Side-chain replacements in an antibody Fv designed against YgiN

The target was the quinol monooxygenase YgiN from Bacteroidales: MIKIAHITVEPSKLEEYKQILKEEIEASLCLEEGVEVLYAVWDKEHTNRFTILEKYKNQDAYDRHFVSPHLQKYFAQTKDMVLHLEIMDAIPLIDGLRMK

The starting Fv, with VH and VL each numbered sequentially, was: VH: QVQLQESGPGLVKPSETLSLTCTVSGFPVGLHFWHWVRQAPGKGLEWLGVILGGGVTWYNTPFTSRLTISVDTSKNQFSLKLSSVTAADTAVYYCARLYNGVFDHWGQGTLVTVSS VL: EIVLTQSPDFQSVTPKEKVTITCRASQSYSSNAHWYQQKPDQSPKLLIKHTSTLESGIPSRFSGSGSGTDFTLTINSLEAEDAATYYCQQESVFRSTFGQGTKLEIK

The two are predicted to dock like this:
């Protein structure tokens, strides 16, 4: 199961947001076996626009991720920092999301 | 199968608090996103708010001062309280599950009338 | 705040006609829109999810399309049981918004 998240952040909160997102990603990857990939980048020309490539084992893993304490903490901490969030389903071009 | 059922008083006096409960069966309330939506007579659907199974909430902007949504995992229920009601709050109230961006399960709806 | 504006608000229609309902978002906030049918005294019923995907059990005369801020629900050959109110919906960051509704009645 592949998701793509697009996140636009308030520019004045950008450095604080980066630290909070880093902590959430590290917690998710460490604590949740069903969270396989959280690969976050931001746009070089619009540095407040993040894209996260996400991979979950299945729908159940995705649902549990969204009620996890560390993700709910992320939502609580960033509620006033995030201007836009969109999460889309994606189909991998190459099965298994190969990374060499 | 997931089923949702609203319950609560059908009549509420002005200035009092409207209180409803949605009982969820067939799925743990702690694992999904649970919404309240209402519809005034002859009007459209109005989204009120959401609670995640872990207790985090988002409310529609007009309701942020009056609305409380809560979850009780031991009873597999989530609830709505709307304070300081007026006749404008007369509506059918629905509970619903949002999954992957869509409302895939709805309760039957319950009419709440605000009247002296 | 996202506002969804449907057009038309109301339409009196003849069976077998093609009916088109539009939904415009005030800003580009979600890549998809979803459509619901509501008959009197009933809960809303999901018709189309993710802009163009028909929900299981929905007749093939219903279709959806669109992108960006503009989305369309089409009924290719209207049947009498299609008289209902139709709503578009979008979701972003767990917040949902419905259009104001489009009521279809049979002439």
């Amino acid at each position: 199961m592949i998701k793509i998240a697009h996140i636009t952040v308030e520019p004045s909160k950008l450095e604080e947001y980066k630290q909070i997102l880093k902590e959430e990603i590290e917690a998710s990857l460490c604590l949740e076996e069903g969270v396989e990939v959280l690969y976050a980048v931001w746009d070089k020309e619009h540095t407040n626009r993040f894209t996260i490539l996400e991979k979950y084992k299945n729908q159940d893993a995705y649902d549990r991720h969204f009620v996890s304490p560390h993700l709910q903490k992320y939502f609580a901490q960033t509620k006033d920092m995030v201007l836009h969030l969109e999460i889309m389903d994606a189909i991998p071009l190459i099965d298994g999301l190969r990374m060499k | 199968q997931v089923q949702l059922q609203e319950s609560g008083p059908g009549l509420v006096k002005p200035s009092e608090t409207l209180s409803l409960t949605c009982t969820v069966s067939g799925f743990p309330v702690g694992l999904h996103f649970w919404h309240w939506v209402r519809q005034a007579p002859g009007k459209g659907l109005e989204w009120l708010g959401v609670i995640l199974g872990g207790g985090v909430t988002w409310y529609n902007t007009p309701f942020t001062s009056r609305l409380t949504i809560s979850v009780d995992t031991s009873k597999n229920q989530f609830s709505l309280k709307l304070s300081s009601v007026t006749a404008a709050d007369t509506a059918v109230y629905y509970c619903a599950r949002l999954y992957n961006g869509v409302f895939d399960h709805w309760g039957q709806g319950t009419l709440v009338t605000v009247s002296s | 705040e996202i506002v969804l504006t449907q057009s038309p608000d109301f339409q009196s229609v003849t069976p077998k006609e093609k009916v088109t309902i539009t939904c415009r978002a005030s800003q580009s906030y979600s890549s998809n829109a979803h459509w619901y049918q509501q008959k009197p005294d009933q809960s809303p019923k999901l018709l189309i999810k993710h802009t163009s995907t028909l929900e299981s059990g929905i007749p093939s005369r219903f279709s959806g399309s669109g992108s960006g801020t503009d989305f369309t629900l089409t009924i290719n050959s209207l049947e009498a049981e299609d008289a209902a109110t139709y709503y578009c919906q979008q979701e972003s960051v767990f917040r949902s918004t419905f259009g104001q509704g489009t009521k279809l009645e049979i002439k």

All structures and binding effects described here, however plausible, were computed rather than measured.

The first variant carried VL S31N, at a serine that hydrogen-bonded to target E86 through both backbone and side chain. The prediction: no change in binding. Asparagine lost the backbone bond but still hydrogen-bonded to E86 and packed against it, apparently an even trade. The starting design remained the baseline.

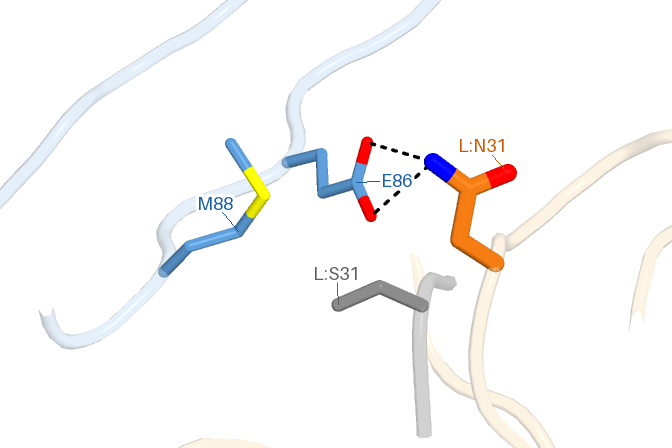
VL S31N near target E86 and M88, with the old side chain gray, the new one orange and target residues blue. The close-ups each come from a single predicted structure, whose polar contacts are dashed; a bond that most other predictions lack is treated as absent in the text.

VH N100H, VL Y29L and VL S92L came together. The asparagine had hydrogen-bonded to target K3 and D89, the tyrosine to target L83 and H84, and the serine to the target L85 backbone. Following these replacements, the Fv was predicted to bind more weakly. No reliable pose emerged, so lost hydrogen bonds were only a possible explanation.

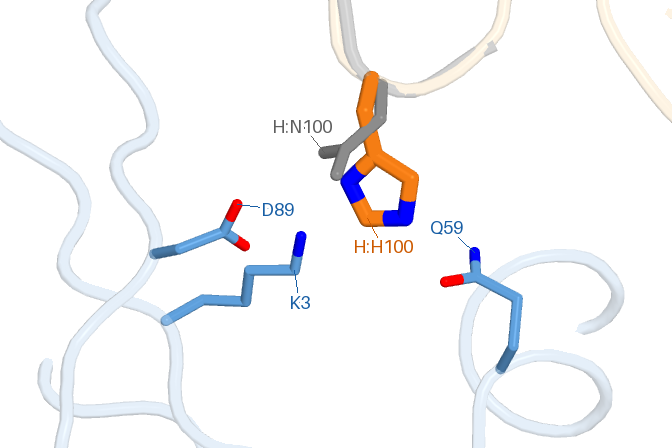
VH N100H, overlaid on the baseline pose, with target K3, Q59 and D89.

Next, VH P28S and VH W58K accompanied VL S31N. The proline had no steady contact, the tryptophan lay against target F75, and the serine bonded to target E86. For this variant, predicted binding deteriorated. The Fv could not be placed with confidence, leaving no contacts to explain why.

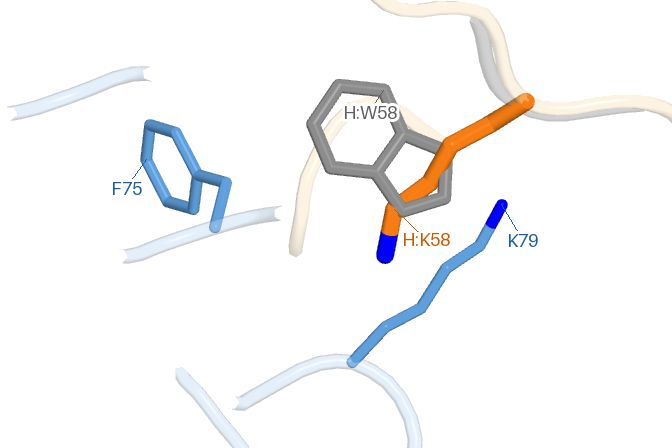
VH W58K, overlaid on the baseline pose, with target F75 and K79.

VL S92T altered only the serine that bonded to the target L85 backbone. The computed result: a worse binder. The pose was uncertain, but since threonine retains a hydroxyl, its extra methyl group may have fitted poorly beside the target strand.

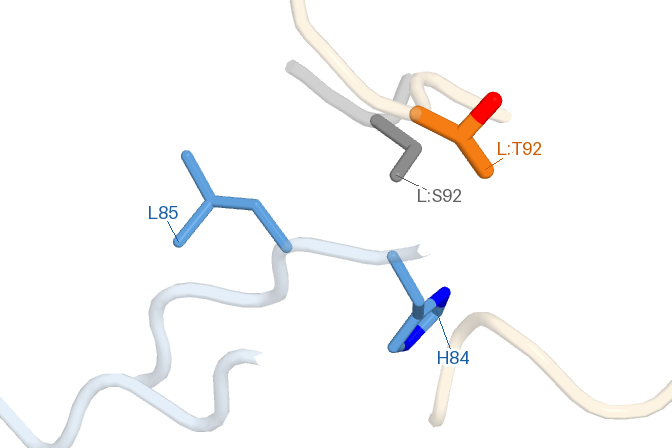
VL S92T, overlaid on the baseline pose, with target H84 and L85.

VH G30R and VH L31I changed neighbors in CDR-H1. Both old residues had grazed target V67, and the leucine also D63 and R64. Following this pair, the Fv was predicted to bind far more strongly. Arginine packed against V67 and isoleucine against D63, suggesting a closer fit to the target helix, although neither replacement was tested alone. Both entered the baseline.

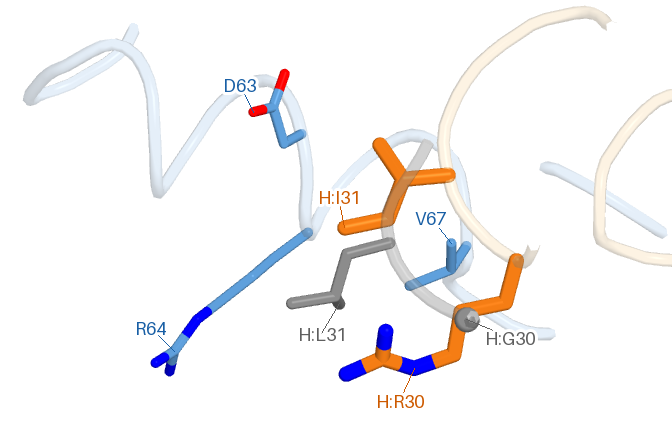
VH L31I and G30R with target D63, R64 and V67.

VL E91A removed a CDR-L3 glutamate that only brushed target L85. For this variant, modelled binding improved. Alanine made little contact itself, but VH F33 gained packing with target F75, VL Y29 reached target T8, and VH Y99 bonded to target K3, while some other VL contacts lapsed. Removing a negative charge near target E86 plausibly eased repulsion. The replacement was carried forward.

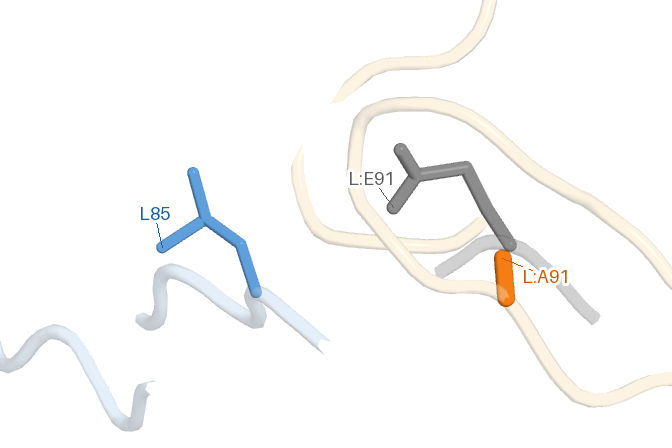
VL E91A with target L85.

VH V56I enlarged a CDR-H2 valine resting on target F75 and A76. The prediction: essentially the same binding. Isoleucine kept both contacts and added target Q72, so there seemed to be room for the extra carbon but little reward. Valine stayed.

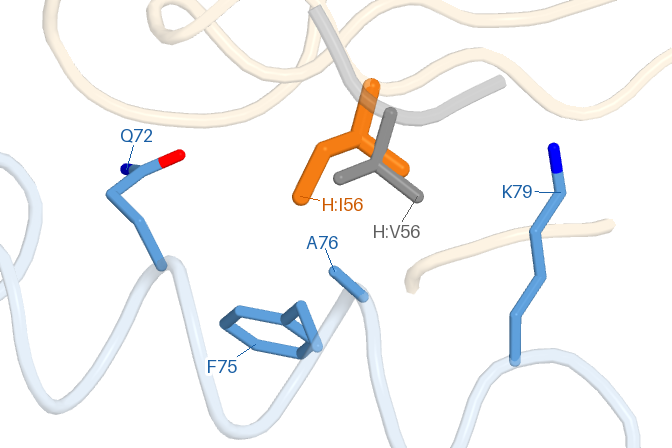
VH V56I with target Q72, F75, A76 and K79.

VH R30L was paired with VH W58H. In this baseline the arginine only skimmed target V67, while the tryptophan covered target F75 and K79. Following these replacements, the Fv was expected to bind far more weakly. Leucine packed against V67, and histidine kept K79 but lost F75. The smaller ring may have surrendered hydrophobic contact without compensation, though losing the arginine could also have mattered.

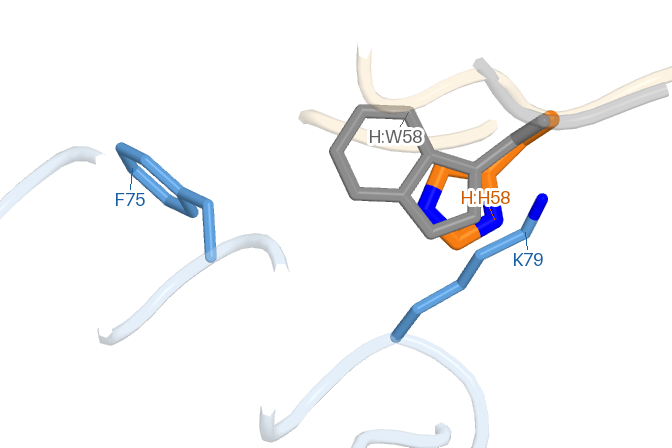
VH W58H with target F75 and K79.

VH T57K came with VL S92L. The threonine's backbone had bonded to target K79, and the serine had touched target H84 and bonded to the L85 backbone. For this variant, predicted binding deteriorated sharply. Lysine preserved the K79 bond. Leucine packed against target L83 and H84 but lost the L85 bond, and neighboring VL V93 lost its backbone pairing with L85 too. Disruption along this strand seemed the likelier cause.

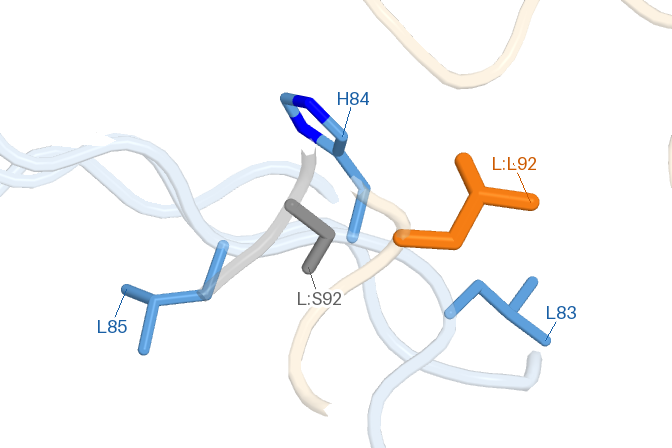
VL S92L with target L83, H84 and L85.

VH I31L and VL Y29L replaced an isoleucine lying against target D63 and a tyrosine lying against target T8 and H84. The modelled result: a worse binder. VH L31 still reached D63, but VL L29 had no lasting contact, and hydrogen bonds to target K3, L85 and E86 disappeared elsewhere. Those losses may have been responsible, but could not be assigned to either replacement.

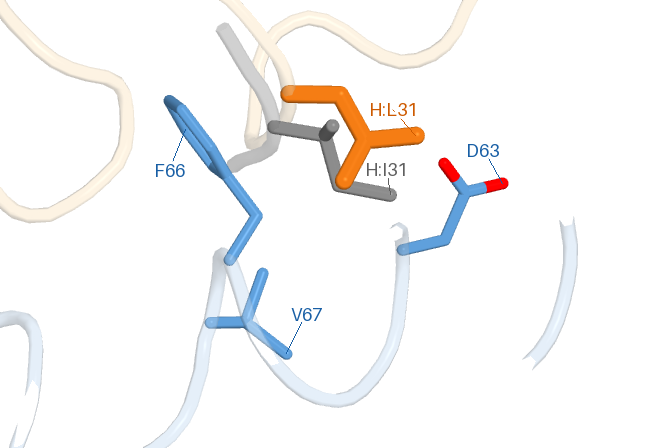
VH I31L with target D63, F66 and V67.

VH I31W changed the same D63 contact, while VL S30K replaced a serine bonded to target E86. Following these replacements, computed binding was much weaker. Tryptophan packed against target D63 and V67, whereas lysine lost the hydrogen bond and sat near target R49. Repulsion between the positive charges was a likely cost, possibly compounded by the tryptophan's bulk.

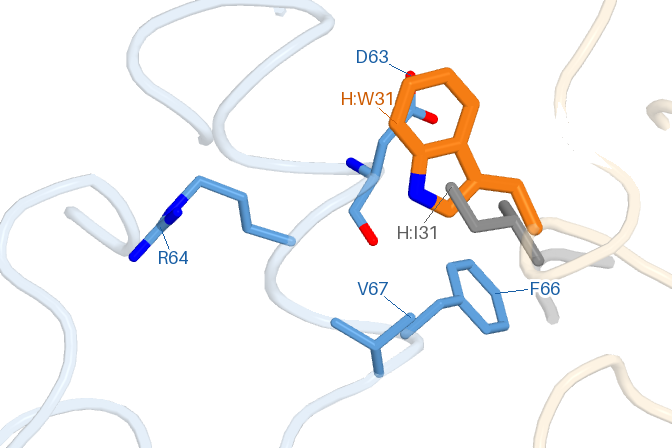
VH I31W with target D63, R64, F66 and V67.

VH T57S trimmed the threonine whose backbone bonded to target K79. For this variant, predicted binding persisted unchanged. Serine made the same bond, presumably because a main-chain interaction asks little of the side chain. The baseline kept threonine.

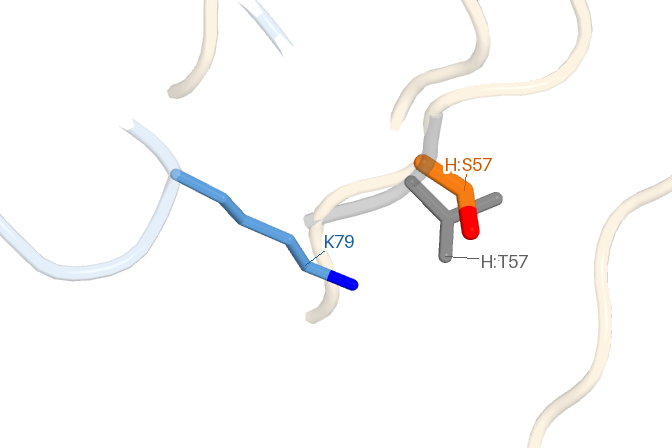
VH T57S with target K79.

VH G54L and VL Y29N replaced a glycine just within reach of target Q72 and the tyrosine on target T8 and H84. The prediction: a far worse binder. Leucine packed against target V67 and Q72, while asparagine made only glancing contacts. VL hydrogen bonds to target L85 and E86 gave way to others with R49 and H84. Either that rearrangement or the loss of glycine's flexibility in CDR-H2 could have been costly.

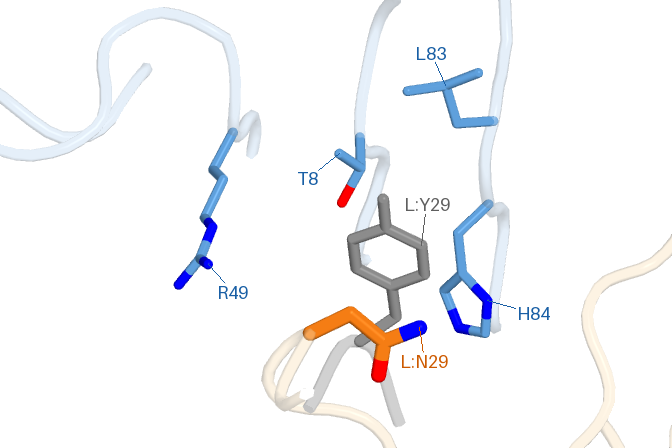
VL Y29N with target T8, R49, L83 and H84.

VH G101N, at a CDR-H3 glycine without steady contact, was combined with VL Y29V at the same tyrosine. Following this pair, the Fv was expected to bind more weakly. Asparagine touched target E86 and bonded to the I87 backbone, but valine made no stable contact and VL S30 lost its bond to E86. The CDR-L1 losses apparently outweighed the gains.

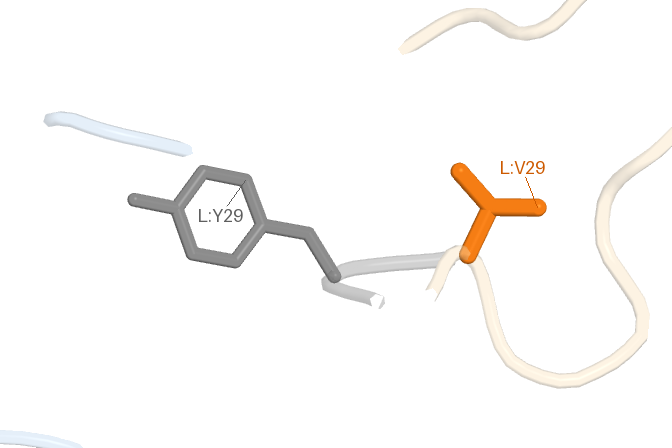
VL Y29V, with the baseline overlaid on the variant's pose and no target residue close enough to draw.

VH W58K, VH G101N and VL S31N were then combined. The tryptophan had covered target F75 and K79, the glycine had no regular partner, and the serine by now only brushed target E86 and M88. For this variant, modelled binding improved. Lysine formed a salt bridge with target D80, VH N101 hydrogen-bonded to E86, and VL N31 stayed peripheral. The new polar pairings probably repaid the lost aromatic packing. Each replacement had also appeared in a poorer variant, so context seemed to matter. All three joined the baseline.

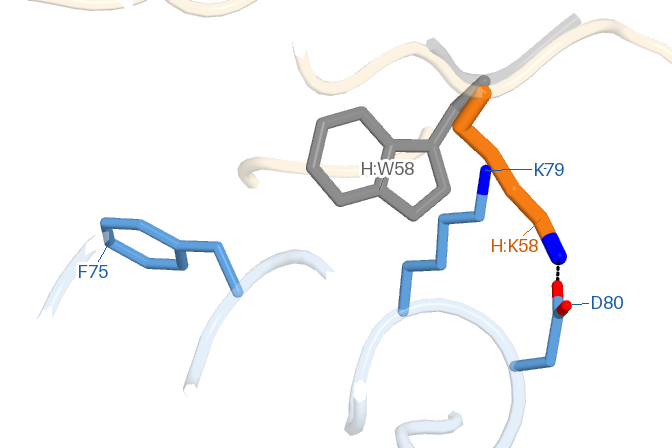
VH W58K with target F75, K79 and D80.

VL Y29N returned alone, with the tyrosine now touching target T8, L83 and H84. The computed result: no appreciable change in binding. Asparagine kept L83 and bonded to T8 through its backbone. The ring thus seemed dispensable here, which cast suspicion on VH G54L in the earlier pairing, although the baselines differed. Tyrosine was retained.

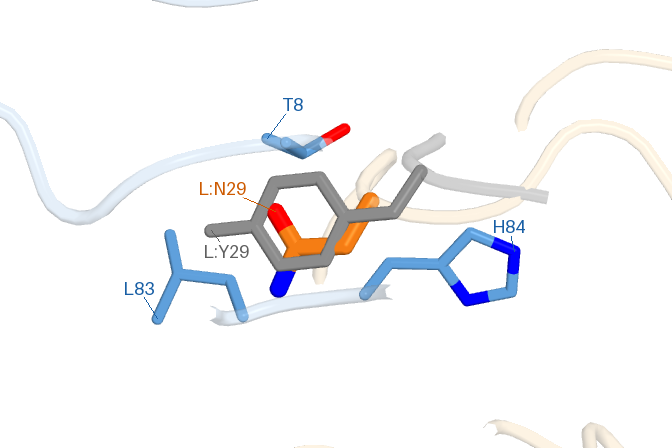
VL Y29N with target T8, L83 and H84.

VL Y29W and VL S30T changed that tyrosine and the adjacent serine, which touched target H84 and bonded to E86. Following these replacements, the Fv was predicted to bind about as strongly as before. Both new residues reproduced the old contacts, so their extra bulk apparently added nothing, and neither was kept.

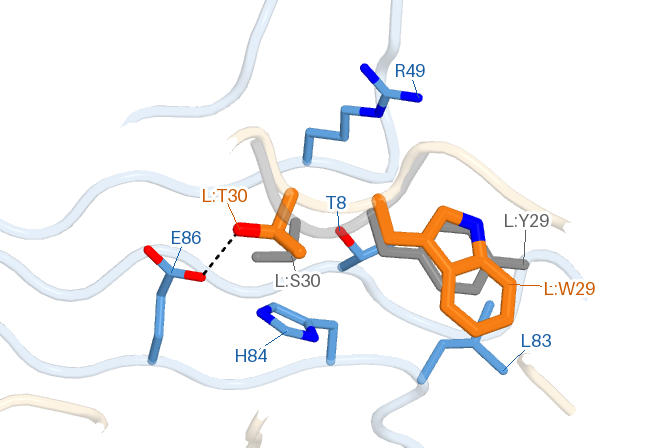
VL Y29W and S30T with target T8, R49, L83, H84 and E86.

VL Y29H altered the same tyrosine, alongside VL F94Y at a phenylalanine nestled against target F75, K79 and V82. For this variant, expected binding held about level. Histidine kept target L83 and H84 but lost T8. The new tyrosine bonded to the target F75 backbone and packed against K79, V82 and L85. Gains and losses plausibly cancelled, and the baseline stood.

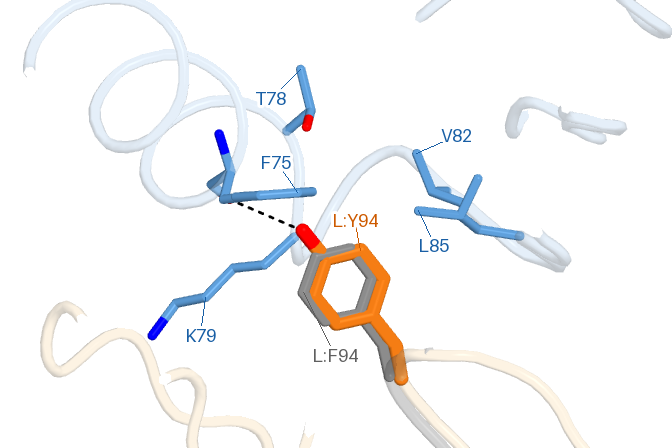
VL F94Y with target F75, T78, K79, V82 and L85.

The best design overall carried VH G30R, L31I, W58K and G101N with VL S31N and E91A. Its interface was modelled with confidence, and it was predicted to bind far better than the start.

Its sequence was: VH: QVQLQESGPGLVKPSETLSLTCTVSGFPVRIHFWHWVRQAPGKGLEWLGVILGGGVTKYNTPFTSRLTISVDTSKNQFSLKLSSVTAADTAVYYCARLYNNVFDHWGQGTLVTVSS VL: EIVLTQSPDFQSVTPKEKVTITCRASQSYSNNAHWYQQKPDQSPKLLIKHTSTLESGIPSRFSGSGSGTDFTLTINSLEAEDAATYYCQQASVFRSTFGQGTKLEIK

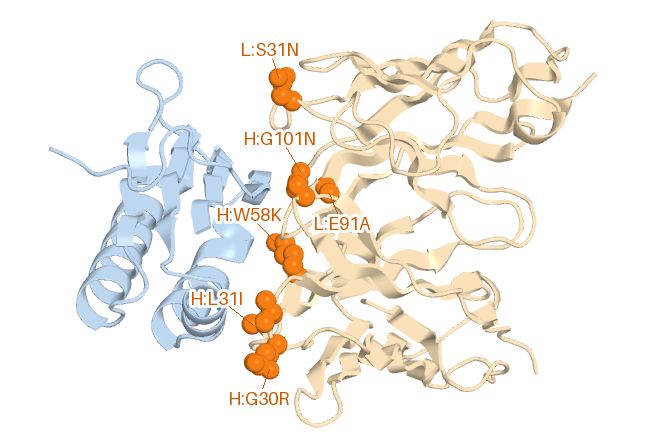
The whole final complex, with the target pale blue, the binder pale orange and side chains that differ from the start as orange spheres.

Against the target's helices, the predictions favored close packing. VH R30 and I31 together covered target D63, F66 and V67, while hydrophobic VH F33, L52 and V56 and VL F94 surrounded target F75. VH 57 held target K79 through its backbone and accepted threonine or serine. A lysine at VH 58, facing target D80, was favored in combination with VH N101 and VL N31.

Along the target's strands, the predictions favored small hydrogen-bonding side chains: VL S92 for the target L85 backbone, and VL S30 and VH N101 for target E86. VL V93 paired with target L85, VH Y99 and N100 bonded to target D89, and alanine was preferred to glutamate at VL 91. VL 29 tolerated aromatic residues or asparagine in the best design. The clearest thing to avoid was enlarging VL S92. On the weaker evidence of combined replacements, the predictions also disfavored a positive charge near target R49, leucine or valine at VL 29, leucine at VH 54 and histidine at VH 58.